# A minibinder against General stress protein 69

The surface this binder covers on General stress protein 69 is mostly loops, mixing charged and aromatic side chains, together with a helical stretch bearing phenylalanines and an arginine. The 65-residue minibinder meets it with three helices and their connecting loops. All structures and binding effects described here are computed; none is measured.

Target sequence: MKYRKFGSLDYQASILGFGCMRLPVLNGDPGKINEPEAISLIRYAIDNGVNYIDTAYPYHQGQSEVLVGKALQNGYREKVKLATKLPLFRCQSREDFDLILNEQLKKLQTDHIDFYLLHGLNKATWEKAKSFDFADFLKKALADGRIKHVGFSFHDKFPVFQEIVDAYPWTFCQIQYNYMDTEFQAGNKGLKYAAEKGLAVIVMEPLKGGKLVKNPPSSILNIWDKAEVKRSPAEWALRWVWNHPEVTILLSGMSTKEQVDENLRLAGNSEADSLTDKEHKLIDEVRKQYLSLNKVDCTACGYCQPCPSGVNIPNNFALYNDAHIYDDFSSSRFAYNTFFTPESKASACIECGACEEACPQQLPIREHLKEVQKAFEPNPS

Starting binder: KTEMQEIHERMLALHQTFSRDDQGQIMEMFAVLAREEFPDIDLDYVTPEQAYKVKKKLLKQIVEQ

This is the structural model for those sequences.
């Protein structure tokens, strides 16, 4: 196991953190954790040098925190730093912050949380946190010893990231980062900005939700085959993240002993600044090849918005491109039909053409929306 | 605003506050509730009416409990 200094703290963090969002379950039910298996897995990782355990209030329908509390009994709590997160989406008042933190301490069977995060900050949840005086809550929870250090996880654009970082003396942050998402959300700019401000940076989504390893196209595998040192797609993605000295911890949801063993092996020999120039160029070639698989050359600039009928044109194209890039139509279709409002879907298009007049790239948006509808919505019989 | 429209908007807003891994947990919770409510549901082609009913239950579990 390799270790890195956690920001300004005397904590030497394992560069691999255990993310408790994909614990083994019974019968595919995320609410029914296979407890003997999950406890064995967490303890095995700790026994092999992992010292950062991440959970959250909503994980496994609230059962993840309960399971982690059990797993950390019998002397394991002292061996690790424990992180969990304030579910701002469940908070209706300032009082809820204390009620939820106290509930989490009970579920986790501990008198303190080492690293407490505001969960899933974007502009809207950031404004909500401020409206409930999050700073007063954090001050009190630090003072009474219920929490030791504070941070946030982030899901918005860099200007919002910079605003949040500047507004409070955070110890750390958690960002989405992988070799495909260098300019997405916090991105490269966010990583460098947080590090310059002295924050520890925890990376989530190093495999882009598994998309970088699930059924890679032959064109991608052919590029990886050019490497002088042969590595799996997963190994390339993890080593690329750990190659950044600004990254303190990489989080992984591990469901099997085989996954833990592989990640422990990689965490044992992944050094910062260890990728060669040829290896950087190889990874850049893979990124360019994935981007070339886009079906719609939309930059998400937003000049087509607002659509008169409410269609969220950039998000339709992002899901459509992802389905083609990663050969994963089921995931994109499920997200489309589950999380889009009816008026934001491609089928709400009235073919007025205003979007095509506004598009600086002159994309055939109406034609592409018909392709999105055909790919993601039920066929008429 | 209809109740269906409000529920869809709340669910979209909630989904946007989560990481892709967290979104995966929400999608798995949706799938469990959807099969419970509609045993023969095609999860690749969920109708707006099916989605509304399941989202209403899901929001109650995540937000309101």
């Amino acid at each position: 196991m390799k270790y890195r200094k956690f920001g300004s703290l005397d904590y030497q963090a394992s560069i691999l953190g255990f993310g408790c969002m994909r614990l083994p379950v019974l019968n595919g039910d995320p609410g029914k954790i296979n407890e003997p298996e999950a406890i064995s897995l967490i303890r095995y990782a700790i026994d092999n040098g992992v010292n950062y355990i991440d959970t959250a209030y909503p994980y496994h329908q609230g059962q993840s925190e309960v399971l982690v509390g059990k797993a950390l009994q019998n002397g394991y709590r002292e061996k690790v730093k424990l992180a969990t997160k304030l579910p701002l989406f469940r908070c209706q008042s300032r009082e809820d912050f204390d009620l939820i933190l106290n509930e989490q301490l009970k579920k986790l069977q501990t008198d303190h949380i080492d690293f407490y995060l505001l969960h899933g900050l974007n502009k809207a949840t950031w404004e909500k946190a401020k409206s409930f005086d999050f700073a007063d809550f954090l001050k009190k929870a630090l003072a009474d010893g219920r929490i030791k250090h504070v941070g946030f996880s982030f899901h918005d654009k860099f200007p919002v990231f910079q605003e949040i970082v500047d507004a409070y003396p955070w110890t750390f942050c958690q960002i989405q980062y992988n070799y495909m998402d260098t300019e997405f959300q916090a991105g490269n700019k966010g990583l460098k900005y947080a590090a310059e401000k002295g924050l520890a940076v925890i990376v989530m989504e190093p495999l882009k939700g598994g998309k970088l390893v699930k059924n890679p196209p032959s064109s991608i595998l052919n590029i990886w085959d050019k490497a002088e040192v042969k590595r799996s797609p997963a190994e390339w993605a993890l080593r690329w993240v750990w190659n950044h000295p600004e990254v303190t911890i990489l989080l992984s949801g591990m469901s099997t002993k085989e996954q833990v063993d592989e990640n422990l092996r990689l965490a044992g020999n992944s050094e910062a600044d260890s990728l060669t120039d040829k290896e950087h160029k190889l990874i850049d070639e893979v990124r360019k090849q994935y981007l070339s698989l886009n079906k719609v050359d939309c930059t998400a600039c937003g000049y087509c918005q607002p659509c008169p009928s409410g269609v969220n044109i950039p998000n339709n194209f992002a899901l459509y491109n992802d389905a083609h890039i990663y050969d994963d139509f089921s995931s994109s279709r499920f997200a489309y039909n589950t999380f889009f409002t009816p008026e934001s879907k491609a089928s709400a298009c009235i073919e007025c053409g205003a979007c095509e007049e506004a598009c600086p790239q002159q994309l055939p948006i109406r034609e592409h929306l018909k392709e999105v509808q055909k790919a993601f919505e039920p066929n008429p019989s | 605003k209809t109740e269906m429209q409000e529920i869809h908007e709340r669910m979209l807003a909630l989904h946007q506050t989560f990481s892709r891994d967290d979104q995966g947990q929400i999608m798995e919770m949706f799938a469990v509730l959807a099969r419970e409510e509609f045993p023969d549901i095609d999860l690749d082609y969920v109708t707006p009416e099916q989605a509304y009913k399941v989202k209403k239950k899901l929001l109650k579990q995540i937000v309101e409990q």

Each binder mutant is made from, and compared with, the baseline, meaning the best design so far.

## The connecting loops

We begin with S19F and A51Y. The binder's Ser19, in the first loop, makes a main-chain hydrogen bond to target His155, while Ala51 on helix 3 grazes target Asn337. For this pair, predicted binding is lower, and the baseline stands. The mutant cannot be placed reliably on the target, so crowding by either new ring is only a guess.

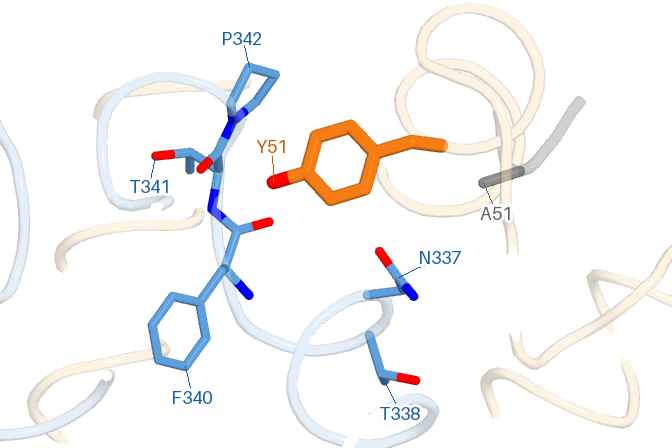
A51Y near target Asn337, Thr338 and Phe340, with the old side chain gray, the new one orange and target residues blue. The close-ups each come from a single predicted structure, whose polar contacts are dashed; the text goes by what most predictions agree on, which may be fewer bonds.

D44E lengthens an acid in the second loop, where Asp44 forms a salt bridge with target Arg333 and a main-chain hydrogen bond to Asn337. This mutant is expected to bind far more avidly and becomes the baseline. Glu44 keeps both interactions, lies against target Arg333 and Ser330, and hydrogen-bonds to the serine; the binder's Tyr45 also gains a hydrogen bond to Arg333. The extra methylene probably extends the carboxylate's reach without sacrificing the charge pair.

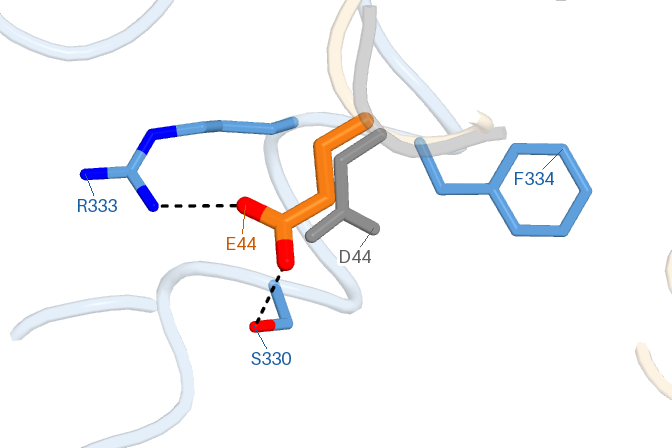
D44E with target Ser330, Arg333 and Phe334.

## The start of helix 2

R20A truncates an arginine that contacts target Glu205 and pairs with Asp322, but also sits near the target's Lys208 and Lys211. The mutation leaves the modelled hold as it was and is not kept. Ala20 touches only target Glu205. Perhaps relief from the lysines' repulsion offsets the lost salt bridge.

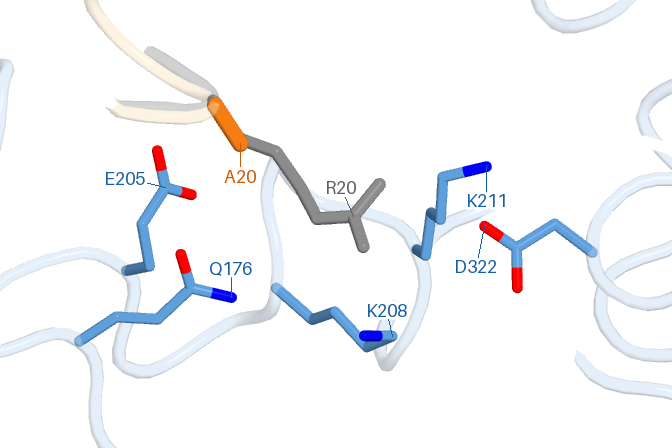
R20A among target Glu205, Lys208, Lys211 and Asp322.

D22E comes with P48Y. The binder's Asp22 hydrogen-bonds to target Tyr59 and His119, and Pro48, on helix 3, rests on target Pro342. Predicted binding is much higher, and both mutations enter the baseline. Glu22 retains the hydrogen bonds and adds contact with target Met21, while Tyr48 covers target Thr341 as well as Pro342. Either could be filling spare room, and their contributions cannot be separated.

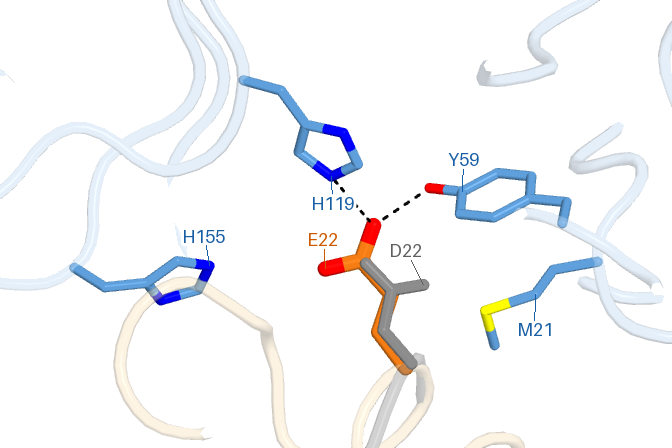
D22E with target Met21, Tyr59 and His119.

E22Y then replaces that glutamate, wedged against target Met21 and bonded to Tyr59 and His119, with a ring. The mutant is expected to bind less avidly, so Glu22 stays. The tyrosine nestles against target Met21, Pro58 and Tyr59 and bonds to the Pro58 backbone, but the original hydrogen bonds vanish, as does the bridge from binder Arg20 to target Asp322. This site seems to value a carboxylate over bulk.

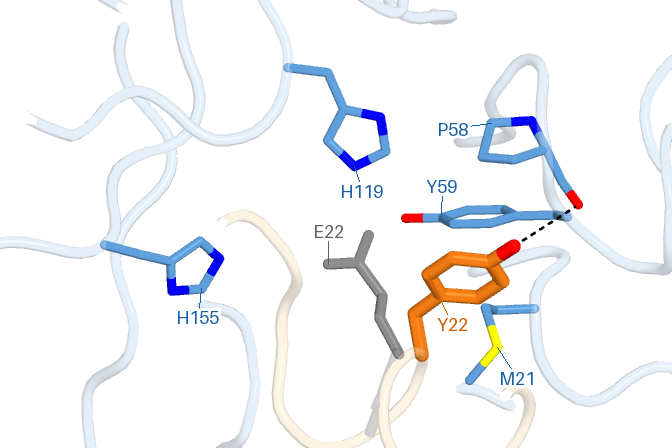
E22Y with target Met21, Pro58, Tyr59 and His119.

Next door, D21E extends an aspartate that touches target Met21 and makes main-chain hydrogen bonds to Arg22 and Glu205. The computed grip is unchanged, and Asp21 is retained. Glu21 trades the target's Met21 and Arg22 for packing against Glu205 and Gly209, apparently an even exchange that still leaves two acids close together.

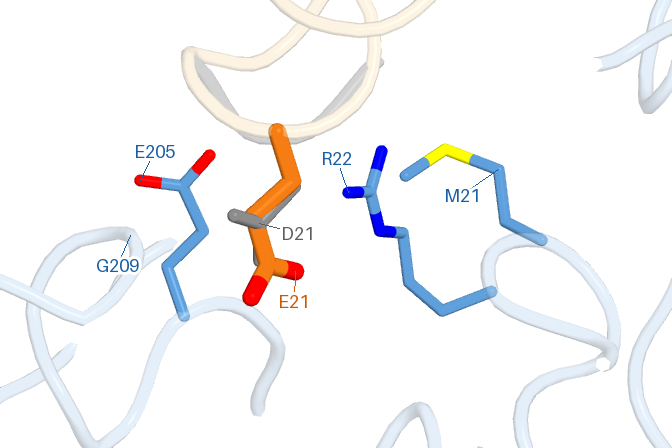
D21E with target Met21, Arg22, Glu205 and Gly209.

## Around the target's Phe339

H15M and T17G alter helix 1, where His15 leans on target Phe339 and Thr17 on target Gly120. Predicted binding is steady, and neither is carried forward. Met15 still meets the phenylalanine, while Gly17 only skims the surface. Unless the effects cancel, neither the imidazole nor the threonine side chain appears essential.

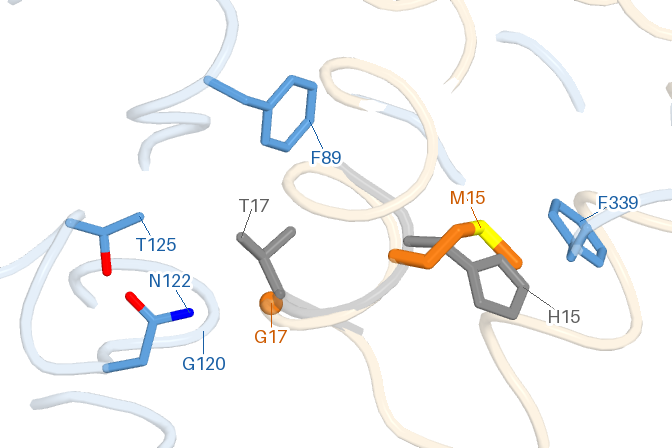
T17G and H15M with target Gly120, Asn122 and Phe339.

M27Y is paired with E44M. Met27, on helix 2, sits among target Phe334, Thr338 and Phe339; the binder's Glu44 engages target Ser330, Arg333 and Asn337. This mutant is predicted to bind less avidly and is dropped. Tyr27 keeps both phenylalanines and exchanges target Thr338 for Ala335. Met44 merely rests on target Arg333, and binder Tyr45 loses its hydrogen bond there. Losing the loop's polar network is a plausible cause, though the new tyrosine may contribute.

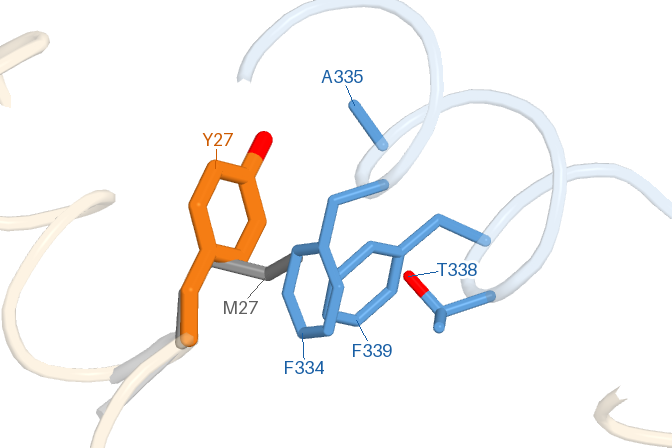
M27Y with target Phe334, Ala335, Thr338 and Phe339.

K55T shortens a helix 3 lysine that lies across target Thr338 and Phe339 and bonds to the Thr338 backbone. It leaves the predicted hold much as it was, and Lys55 remains. Thr55 makes no lasting contact, while binder Gln5 gains a hydrogen bond to target Glu343, so the lysine's contribution may be small or compensated.

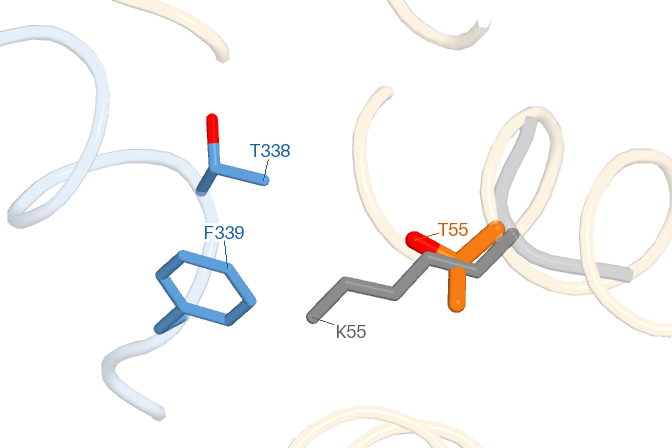
K55T beside target Thr338 and Phe339.

H8F replaces a helix 1 histidine that just brushes target Thr338. Computed binding stays level, and the baseline keeps His8. Phe8 spreads over target Phe339, Phe340 and Thr341, and several contacts form elsewhere, although binder Lys55 stops packing against Thr338. The contacts do not explain why no benefit follows.

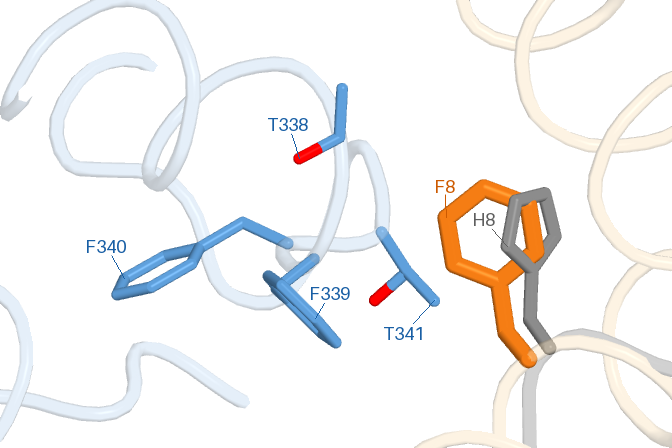
H8F with target Thr338, Phe339, Phe340 and Thr341.

## Beside the target's Glu205

S19T and R20Y change adjacent binder residues. Ser19 hydrogen-bonds to target His155 and Glu205, and Arg20 bridges to target Asp322 near the two lysines. The mutant is expected to bind about as well as the baseline and is set aside. Thr19 keeps the bond to target Glu205 and reaches Met204; Tyr20 gives up the salt bridge but hydrogen-bonds to target Gln176 and Lys208. As with alanine, position 20 looks tolerant.

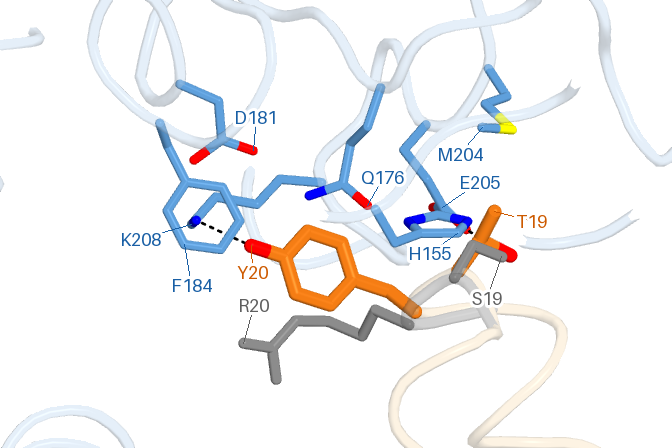
R20Y and S19T with target His155, Gln176, Met204, Glu205 and Lys208.

## Along helices 1 and 2

A13D and M27K introduce charges at binder Ala13, which has no persistent target contact, and Met27, seated against target Phe334, Thr338 and Phe339. Together they loosen the predicted hold, and neither is kept. Asp13 also finds no partner. Lys27 bonds to target Ser331 and still touches Phe334, but leaves Thr338 and Phe339. A charge probably suits this greasy patch poorly, although Asp13 could also destabilize its helix.

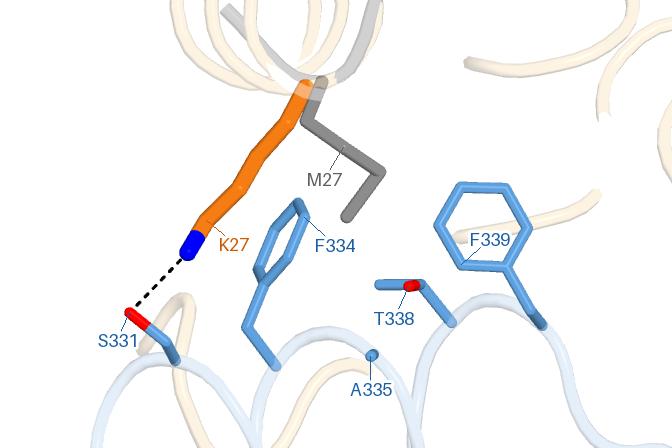
M27K with target Ser331, Phe334, Thr338 and Phe339.

M11F and V32E change binder Met11, which contacts target Phe339, and binder Val32, which contacts target Asp29. For this mutant, predicted binding is higher, and both mutations join the baseline. Phe11 sets a ring against Phe339, while Glu32 hydrogen-bonds to target Gln61 despite the like charge of Asp29 nearby. Aromatic packing, the new bond or both may be responsible, and contacts shift elsewhere too.

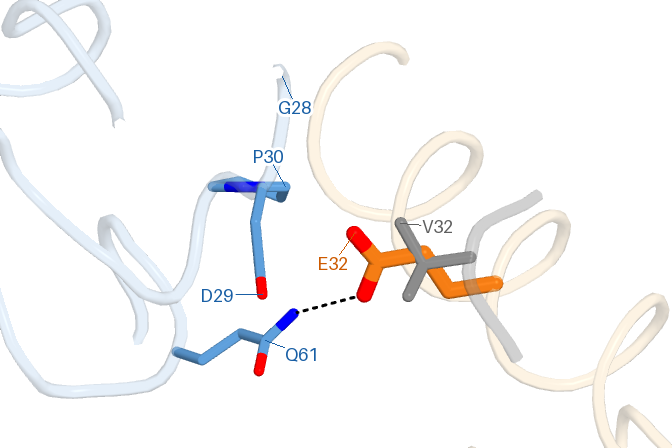
V32E with target Asp29, Pro30 and Gln61.

## The interface as a whole

The best design carries M11F, D22E, V32E, D44E and P48Y. It is predicted to bind far better than the starting binder, with a confidently modelled interface.

Its sequence: KTEMQEIHERFLALHQTFSRDEQGQIMEMFAELAREEFPDIDLEYVTYEQAYKVKKKLLKQIVEQ

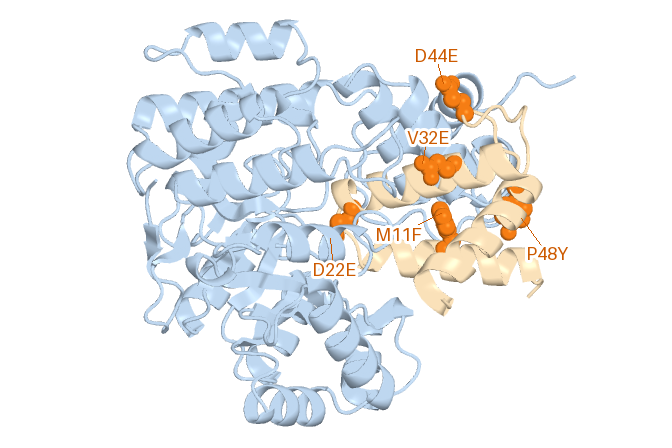
The final complex, with the target pale blue, the binder pale orange and side chains that differ from the start as orange spheres.

The predictions favor glutamate at binder position 44, facing target Ser330 and Arg333, the only gain traced to a single mutation. They also favor a carboxylate at 22, bonded to target Tyr59 and His119. Around these polar anchors, the preferred binder keeps Met27 against target Phe334 and Phe339, and places Phe11 on target Phe339, Tyr48 on target Thr341 and Pro342, and Glu32 by target Gln61. Those choices rest on paired mutations.

Binder positions 8, 15, 17, 19, 20, 21 and 55 appear to tolerate the substitutions tried. The predictions argue against tyrosine at 22 and, less certainly because the mutations come in pairs, against removing the acid at 44, putting lysine or tyrosine at 27, or adding large rings at 19 and 51.